Designing a minibinder against a carboxypeptidase regulatory-like domain

This site posed a problem of mixed chemistry: a binder had to cover exposed, largely hydrophobic strands while also satisfying a neighbouring loop rich in acidic side chains and backbone hydrogen-bonding groups. The target was a carboxypeptidase regulatory-like domain-containing protein from a Planctomycetaceae bacterium. All structures and binding effects described here were computed, not measured.

Target sequence: MRTLRFLSLTLLTLSLGGCGGGPNDSVTVAPVSGVVKLDGSPLPDAVITFYPEKGPTGIGMGDSSGAFIVKTNGQKGAPVGKCKVTVVAANQAGEVPEMDGNEAEYAKKTRLNAKYSSPETTDLIIDVTAEGNQNLQLDLDT

Starting binder, 80 residues: SKVEQLAFYIFIQDNKSIFEEKLGDVPEELLLESDESMEALVRRLPPQIQDELRSYLRSSPEQRRRFLRYVRRVRRRRRQ

In silico complex, binder last:
């Protein structure tokens, strides 16, 4: 069966071209990492989301020390430019919302101020530079 | 972990219109927890969000079940 052999080899050869920057080059994202604090203390297990004016969002999962690294579409980095930043803590006793549920109601059950839960209410603005913004410190209030 | 569950929720919400458009007419036969069915669902989406969705669906069987419940709701809303 001649079609099985040459099709497999052709597809493997084409995958080599994916080692570079890909169709979305590094201009659209830059390295972003940092720590989250609430009233001066590390805020563990938060999700930090970067909402640019246009394009995809960046999402970082905070660890137990409050440290996070942002990824956008599976790639390390956040969108370059002005981003509104939201923070939602996952340390509640209740269940995470259903996938089509209301995130703002979940945020009101945490000790974190609910304004941080939505790009329409957050006051966190980060201008992501082309070089990136590593070692950010997000100082939040209750 | 709850932080992964919350991140997945936010990822879905940020791409809600894409999920509703691309998964609203998925045949019932694809709504299984198997790796094959999960990959078939992933491939319906734009390439740029496929890797992130795949990562969430591989993280635990509970994430797969949560996602399938969501897809079933999207399908039901489309048909009504």
């Amino acid at each position: 069966m001649r079609t099985l052999r040459f099709l497999s080899l052709t597809l493997l050869t084409l995958s080599l071209g994916g080692c570079g920057g890909g169709p979305n080059d590094s201009v659209t994202v830059a390295p972003v990492s940092g720590v989250v604090k609430l009233d001066g203390s590390p805020l563990p297990d938060a999700v930090i989301t970067f909402y640019p004016e246009k394009g995809p969002t960046g999402i970082g999962m905070g660890d137990s020390s409050g440290a996070f690294i942002v990824k956008t579409n599976g790639q390390k980095g956040a969108p370059v430019g002005k981003c509104k930043v939201t923070v939602v803590a996952a340390n509640q006793a209740g269940e995470v919302p259903e996938m089509d549920g209301n995130e703002a109601e979940y945020a009101k059950k945490t000790r974190l101020n609910a304004k941080y839960s939505s790009p329409e209410t957050t006051d966190l603005i980060i201008d992501v530079t082309a070089e990136g913004n590593q070692n950010l410190q997000l100082d939040l209030d209750t | 972990s709850k932080v992964e569950q919350l991140a997945f929720y936010i990822f879905i919400q940020d791409n809600k219109s894409i999920f509703e458009e691309k998964l609203g007419d998925v045949p019932e036969e694809l709504l299984l927890e198997s790796d094959e069915s999960m990959e078939a669902l992933v491939r319906r989406l734009p390439p740029q969000i496929q890797d992130e969705l795949r990562s969430y669906l591989r993280s635990s069987p509970e994430q797969r079940r949560r996602f399938l419940r969501y897809v079933r709701r999207v399908r039901r809303r489309r048909r009504q």

The binder's first helix lay across the target's V47, M61 and V88, and its fourth helix faced the target's E98, M99 and D100. Each step applied one or more swaps to the template, meaning the best design so far, and was judged against it.

With Y9->R, the binder was predicted to hold the target more firmly. The tyrosine, in the first helix, had lain against the target's acidic loop and hydrogen-bonded to its backbone. Arginine kept similar packing, still bonded to the backbone and added a salt bridge to the target's E103, which plausibly explained the gain. This became the template.

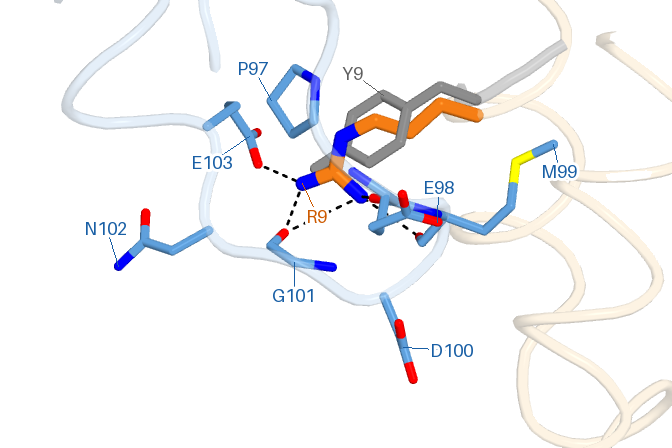
Y9->R beside target residues P97 to E103, with the old side chain gray, the new one orange and the target's residues blue. Here and below, any dashes link polar atoms that lie close in one sampled model; the text goes by what most predictions agree on, which may be fewer bonds.

Carrying F8->V, the binder was greatly impaired in predicted binding. Both side chains touched the target's M99, but nearby binder residues K2 and Q5 lost contact with the target's V96. The smaller, β-branched valine may have supported the first helix less well.

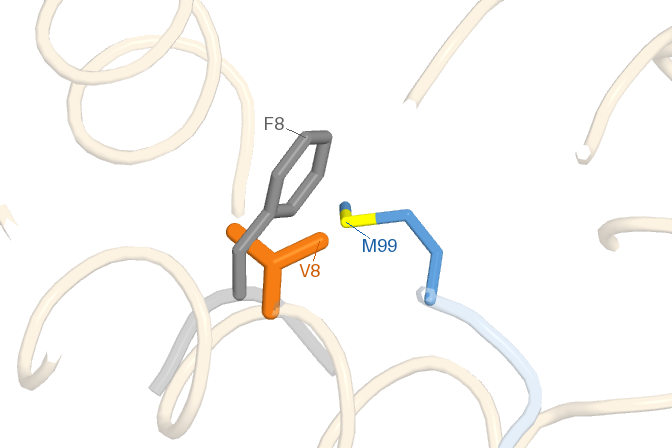
F8->V beside the target's M99.

The I12->F variant was modelled as a weaker binder. The ring kept isoleucine's contact with the target's M99 and reached D100, while the binder's D14 lost its hydrogen bond to the target's Y51. The extra bulk may have nudged the helix out of place.

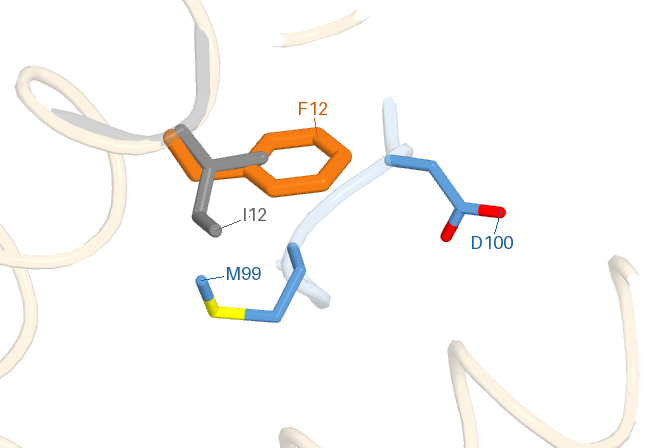
I12->F beside the target's M99 and D100.

R9->F + R66->A loosened the computed grip. Phenylalanine still lay along the target's loop but could make neither arginine's backbone hydrogen bonds nor its salt bridge to E103. Alanine, in the fourth helix, gave up a bond to the target's P97 backbone and scarcely reached M99. The cost could not be divided between the swaps.

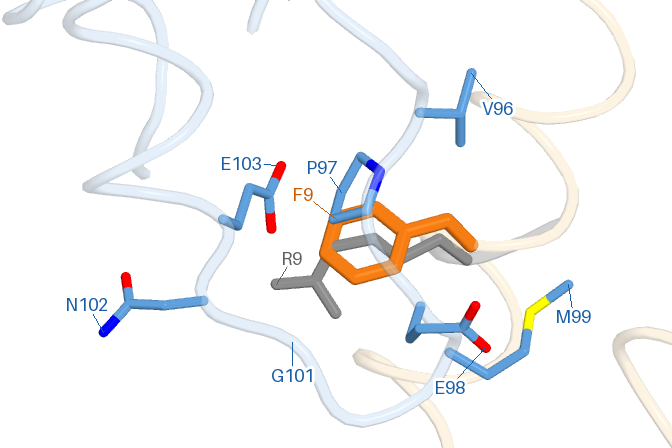
R9->F against the target's loop from V96 to E103.

For Q48->E + E52->T, predicted binding improved. Binder residue 48, in a loop, went from resting on the target's N73 to lying against P56 and bonding to N73 through its own backbone. In the third helix, threonine hydrogen-bonded with N73 where glutamate had only grazed the target. Better anchoring there seemed the likely benefit, though neither swap was tested alone. Both entered the template.

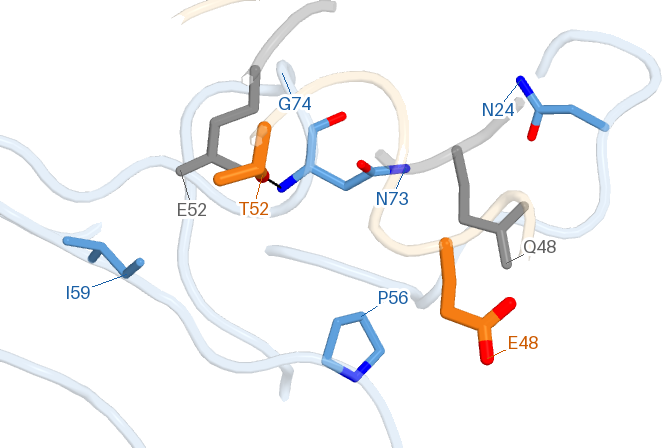
Q48->E + E52->T near the target's P56, I59, N73 and G74.

According to the model, D14->F diminished binding sharply. The aspartate, in the first helix, had hydrogen-bonded to the target's Y51. Phenylalanine lay against Y51 and T57 but could not make that bond, suggesting that hydrophobic contact was a poor substitute here.

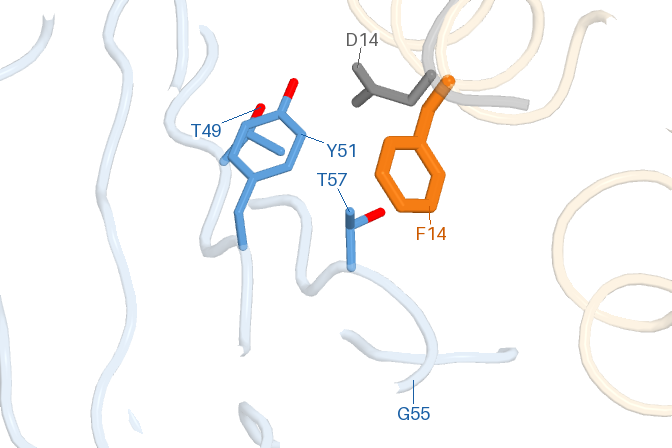
D14->F near the target's Y51 and T57.

With E4->S + E48->Y, the binder was expected to hold the target about as firmly. Serine gave up most of the first-helix glutamate's contact with the target's M61. Tyrosine left the target's P56 for N24 and N73, losing the backbone bond to N73. Neither glutamate looked essential, although opposing effects could have cancelled. The template stayed.

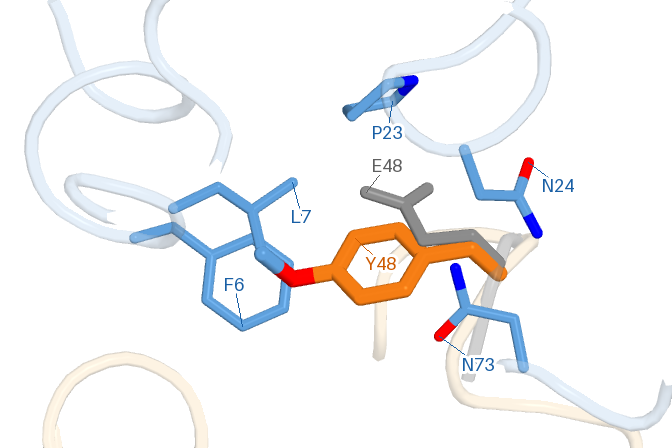
E48->Y near the target's N24 and N73, with the old binder laid onto the new pose.

Carrying I10->V, the binder fell behind the template in predicted binding. Isoleucine had sat on the target's strand residues V47 and V88, whereas valine touched T49 and I59 instead. Being a carbon shorter, it probably filled this hydrophobic patch less well.

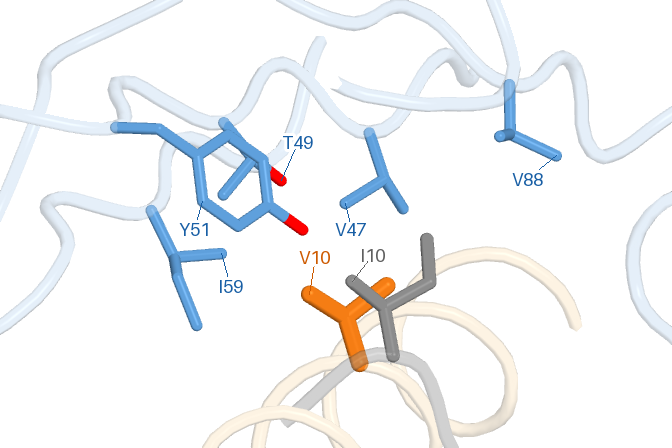
I10->V among the target's V47, T49, I59 and V88.

The L6->M variant also appeared weaker in the model. Leucine, in the first helix, had nestled among the target's V47, V88, A90, V96 and Y106. Methionine kept these except A90, and its flexible, unbranched chain may have fitted the hollow less snugly.

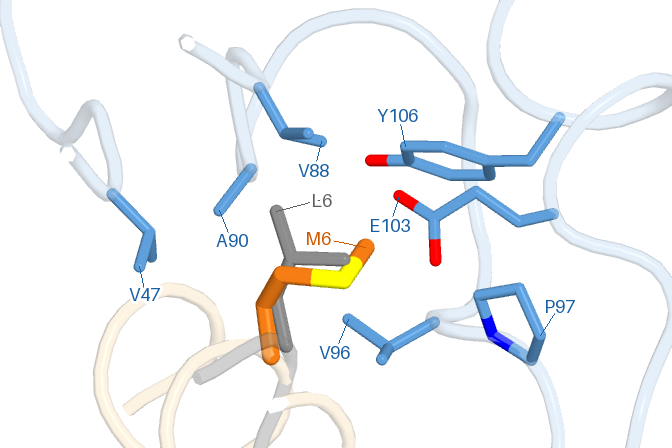
L6->M among the target's V47, V88, A90, V96 and Y106.

R66->Y left the computed grip about as it was, and was not kept. Tyrosine rested on the target's E98, giving up arginine's contact with M99 and its bond to the P97 backbone. That bond seemed dispensable, perhaps because the binder's R9 picked up one to the target's V96 backbone.

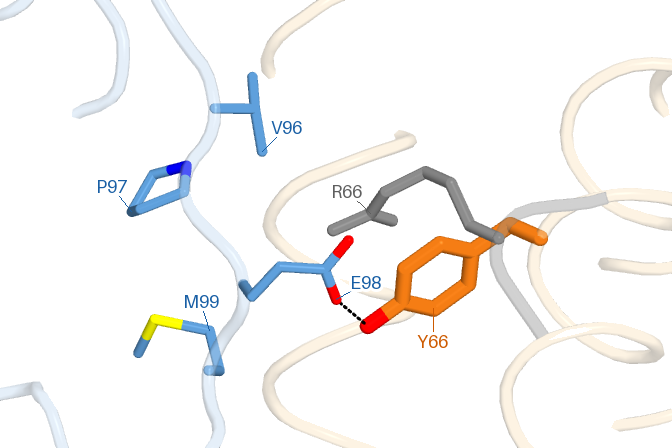
R66->Y beside target residues V96 to M99.

For I10->V + R69->W, predicted binding worsened. Valine touched the target's V47 and E103 but again missed V88. In the fourth helix, tryptophan traded a salt bridge with the target's E98 for packing along E98, M99 and D100. Since valine had been unfavourable alone, tryptophan's own effect remained unclear, but it did not rescue the design.

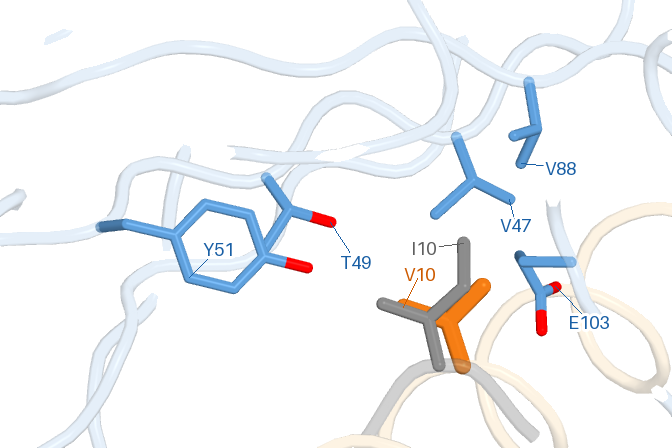
I10->V near the target's V47, V88 and E103.

The model indicated that D14->R diminished binding greatly. Arginine reached the target's G55 backbone and T57 but abandoned Y51. Like phenylalanine, it was bulkier than aspartate and lost the Y51 hydrogen bond, so this position seemed to need a short hydrogen-bond acceptor.

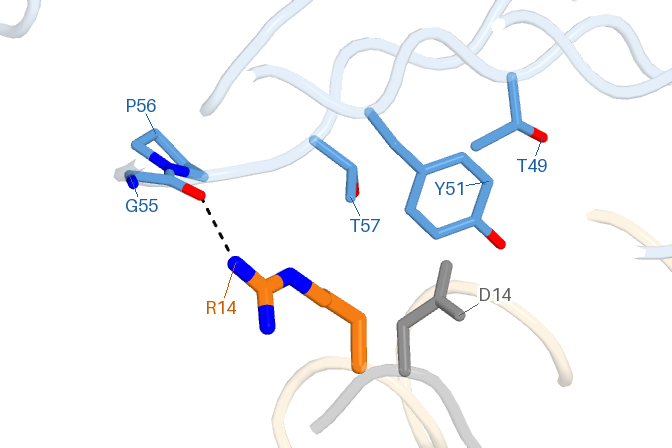
D14->R near the target's Y51, G55 and T57.

With Y70->Q, the predicted hold was about as firm as before, and the template stayed. The tyrosine, in the fourth helix, had covered the target's M99 and D100, while glutamine made no lasting contact. That packing apparently contributed little, perhaps because other binder residues also surrounded M99.

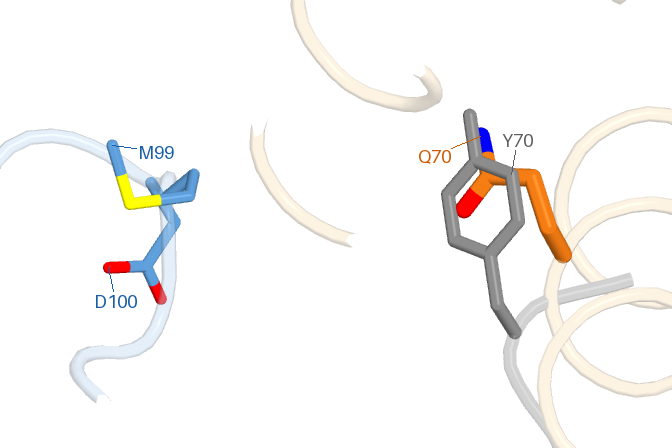
Y70->Q beside the target's M99 and D100.

Carrying L6->F, the binder was severely impaired in modelled binding. The ring lost leucine's contact with the target's V47 and extended towards A93 and P97, while the binder's I10 came off the target's V88. As with methionine, the hollow seemed sensitive to shape, and hydrophobicity alone was not enough.

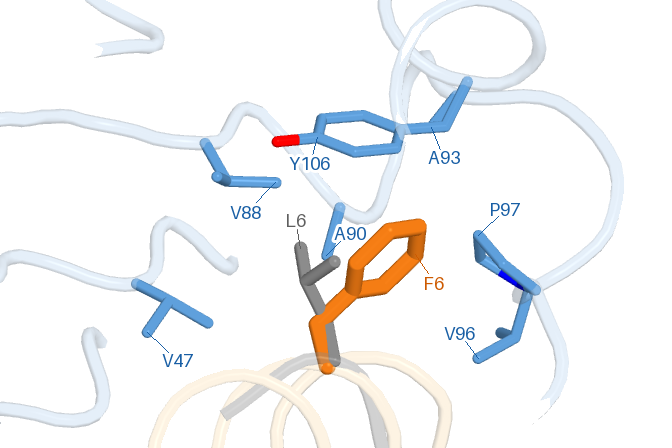
L6->F among the target's V47, V88, A90, A93, V96, P97 and Y106.

The E48->R variant was modelled as a far weaker binder. Arginine touched the target's N24, losing P56 and the backbone bond to N73, and the binder's K2 lost hydrogen bonds to the target's loop backbone. The tyrosine variant had given up the same contacts at position 48 without apparent cost, so those alone did not explain the drop. Positive charge may have been unwelcome here.

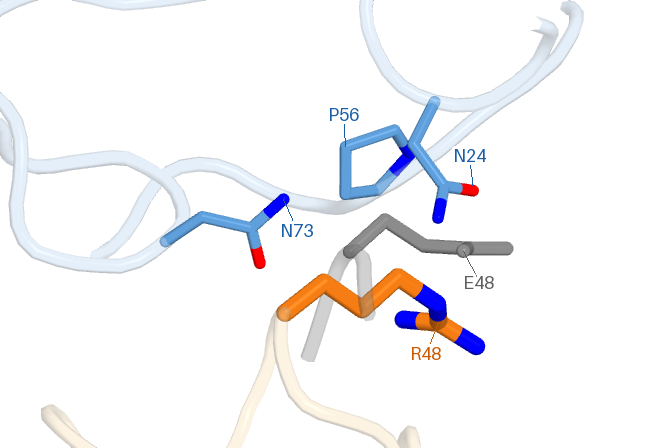
E48->R near the target's N24, P56 and N73.

D51->G tightened the computed grip and entered the template. This third-helix position kept its backbone hydrogen bond to the target's N73 and shed the side chain that had pressed against it. No new contact explained the gain, though removing a carboxylate may have eased crowding or the cost of burying charge.

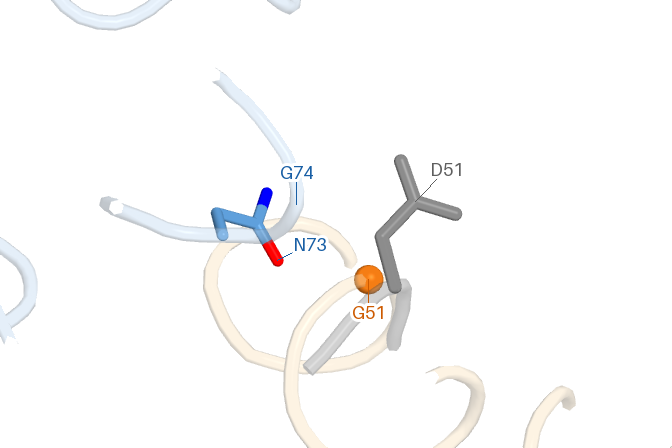
D51->G beside the target's N73 and G74.

For Q50->N, predicted binding held about level, and the swap was not kept. Both residues, in the third helix, bonded to the target's N73 through their backbone, so shortening the side chain presumably mattered little.

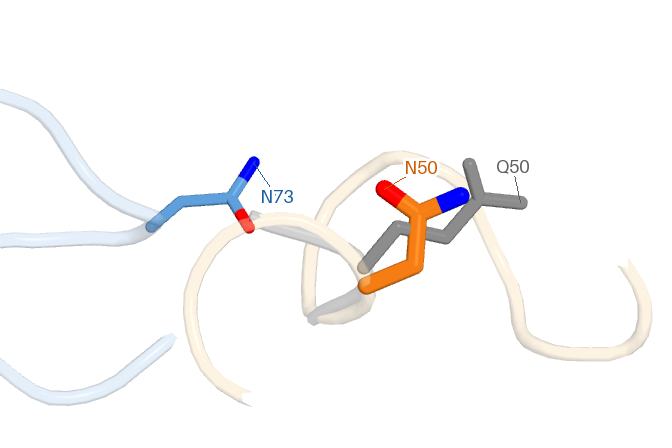
Q50->N beside the target's N73.

The best design overall carried Y9->R + Q48->E + D51->G + E52->T. It was predicted to bind far better than the starting design, with a confidently modelled interface.

Final binder: SKVEQLAFRIFIQDNKSIFEEKLGDVPEELLLESDESMEALVRRLPPEIQGTLRSYLRSSPEQRRRFLRYVRRVRRRRRQ

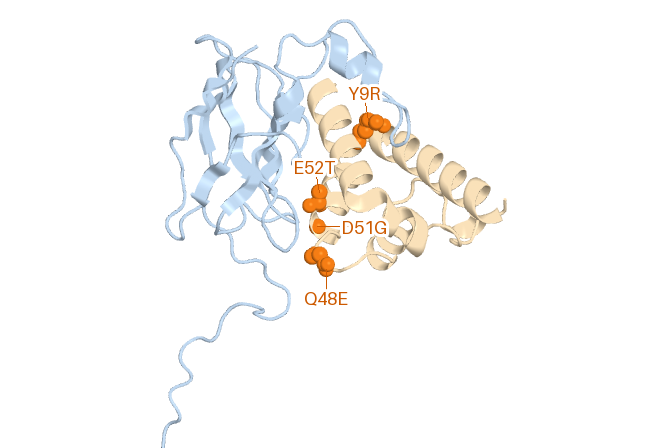
The whole final complex, with the target pale blue, the binder pale orange and side chains that differ from the start as orange spheres.

The predictions favoured a closely fitted first helix. On the target's hydrophobic patch around V47 and V88, they preferred leucine at binder position 6 and isoleucine at 10. Beside the target's M99, they preferred phenylalanine at binder position 8 and isoleucine at 12. The polar anchors were the binder's R9, pairing with the target's E103 and loop backbone, and its short D14, bonding to the target's Y51.

Around the target's N73, the predictions favoured backbone hydrogen bonds from the binder's loop and third helix, with glycine at 51 and the combination of E48 and T52. The fourth helix offered the binder's R69, R73 and R77 to the target's E98 and D100, though their individual worth was not isolated, and it tolerated tyrosine at 66 or glutamine at 70. The binder changes to avoid were methionine or phenylalanine at 6, valine at 8 or 10, phenylalanine at 12, bulky replacements at 14 and arginine at 48.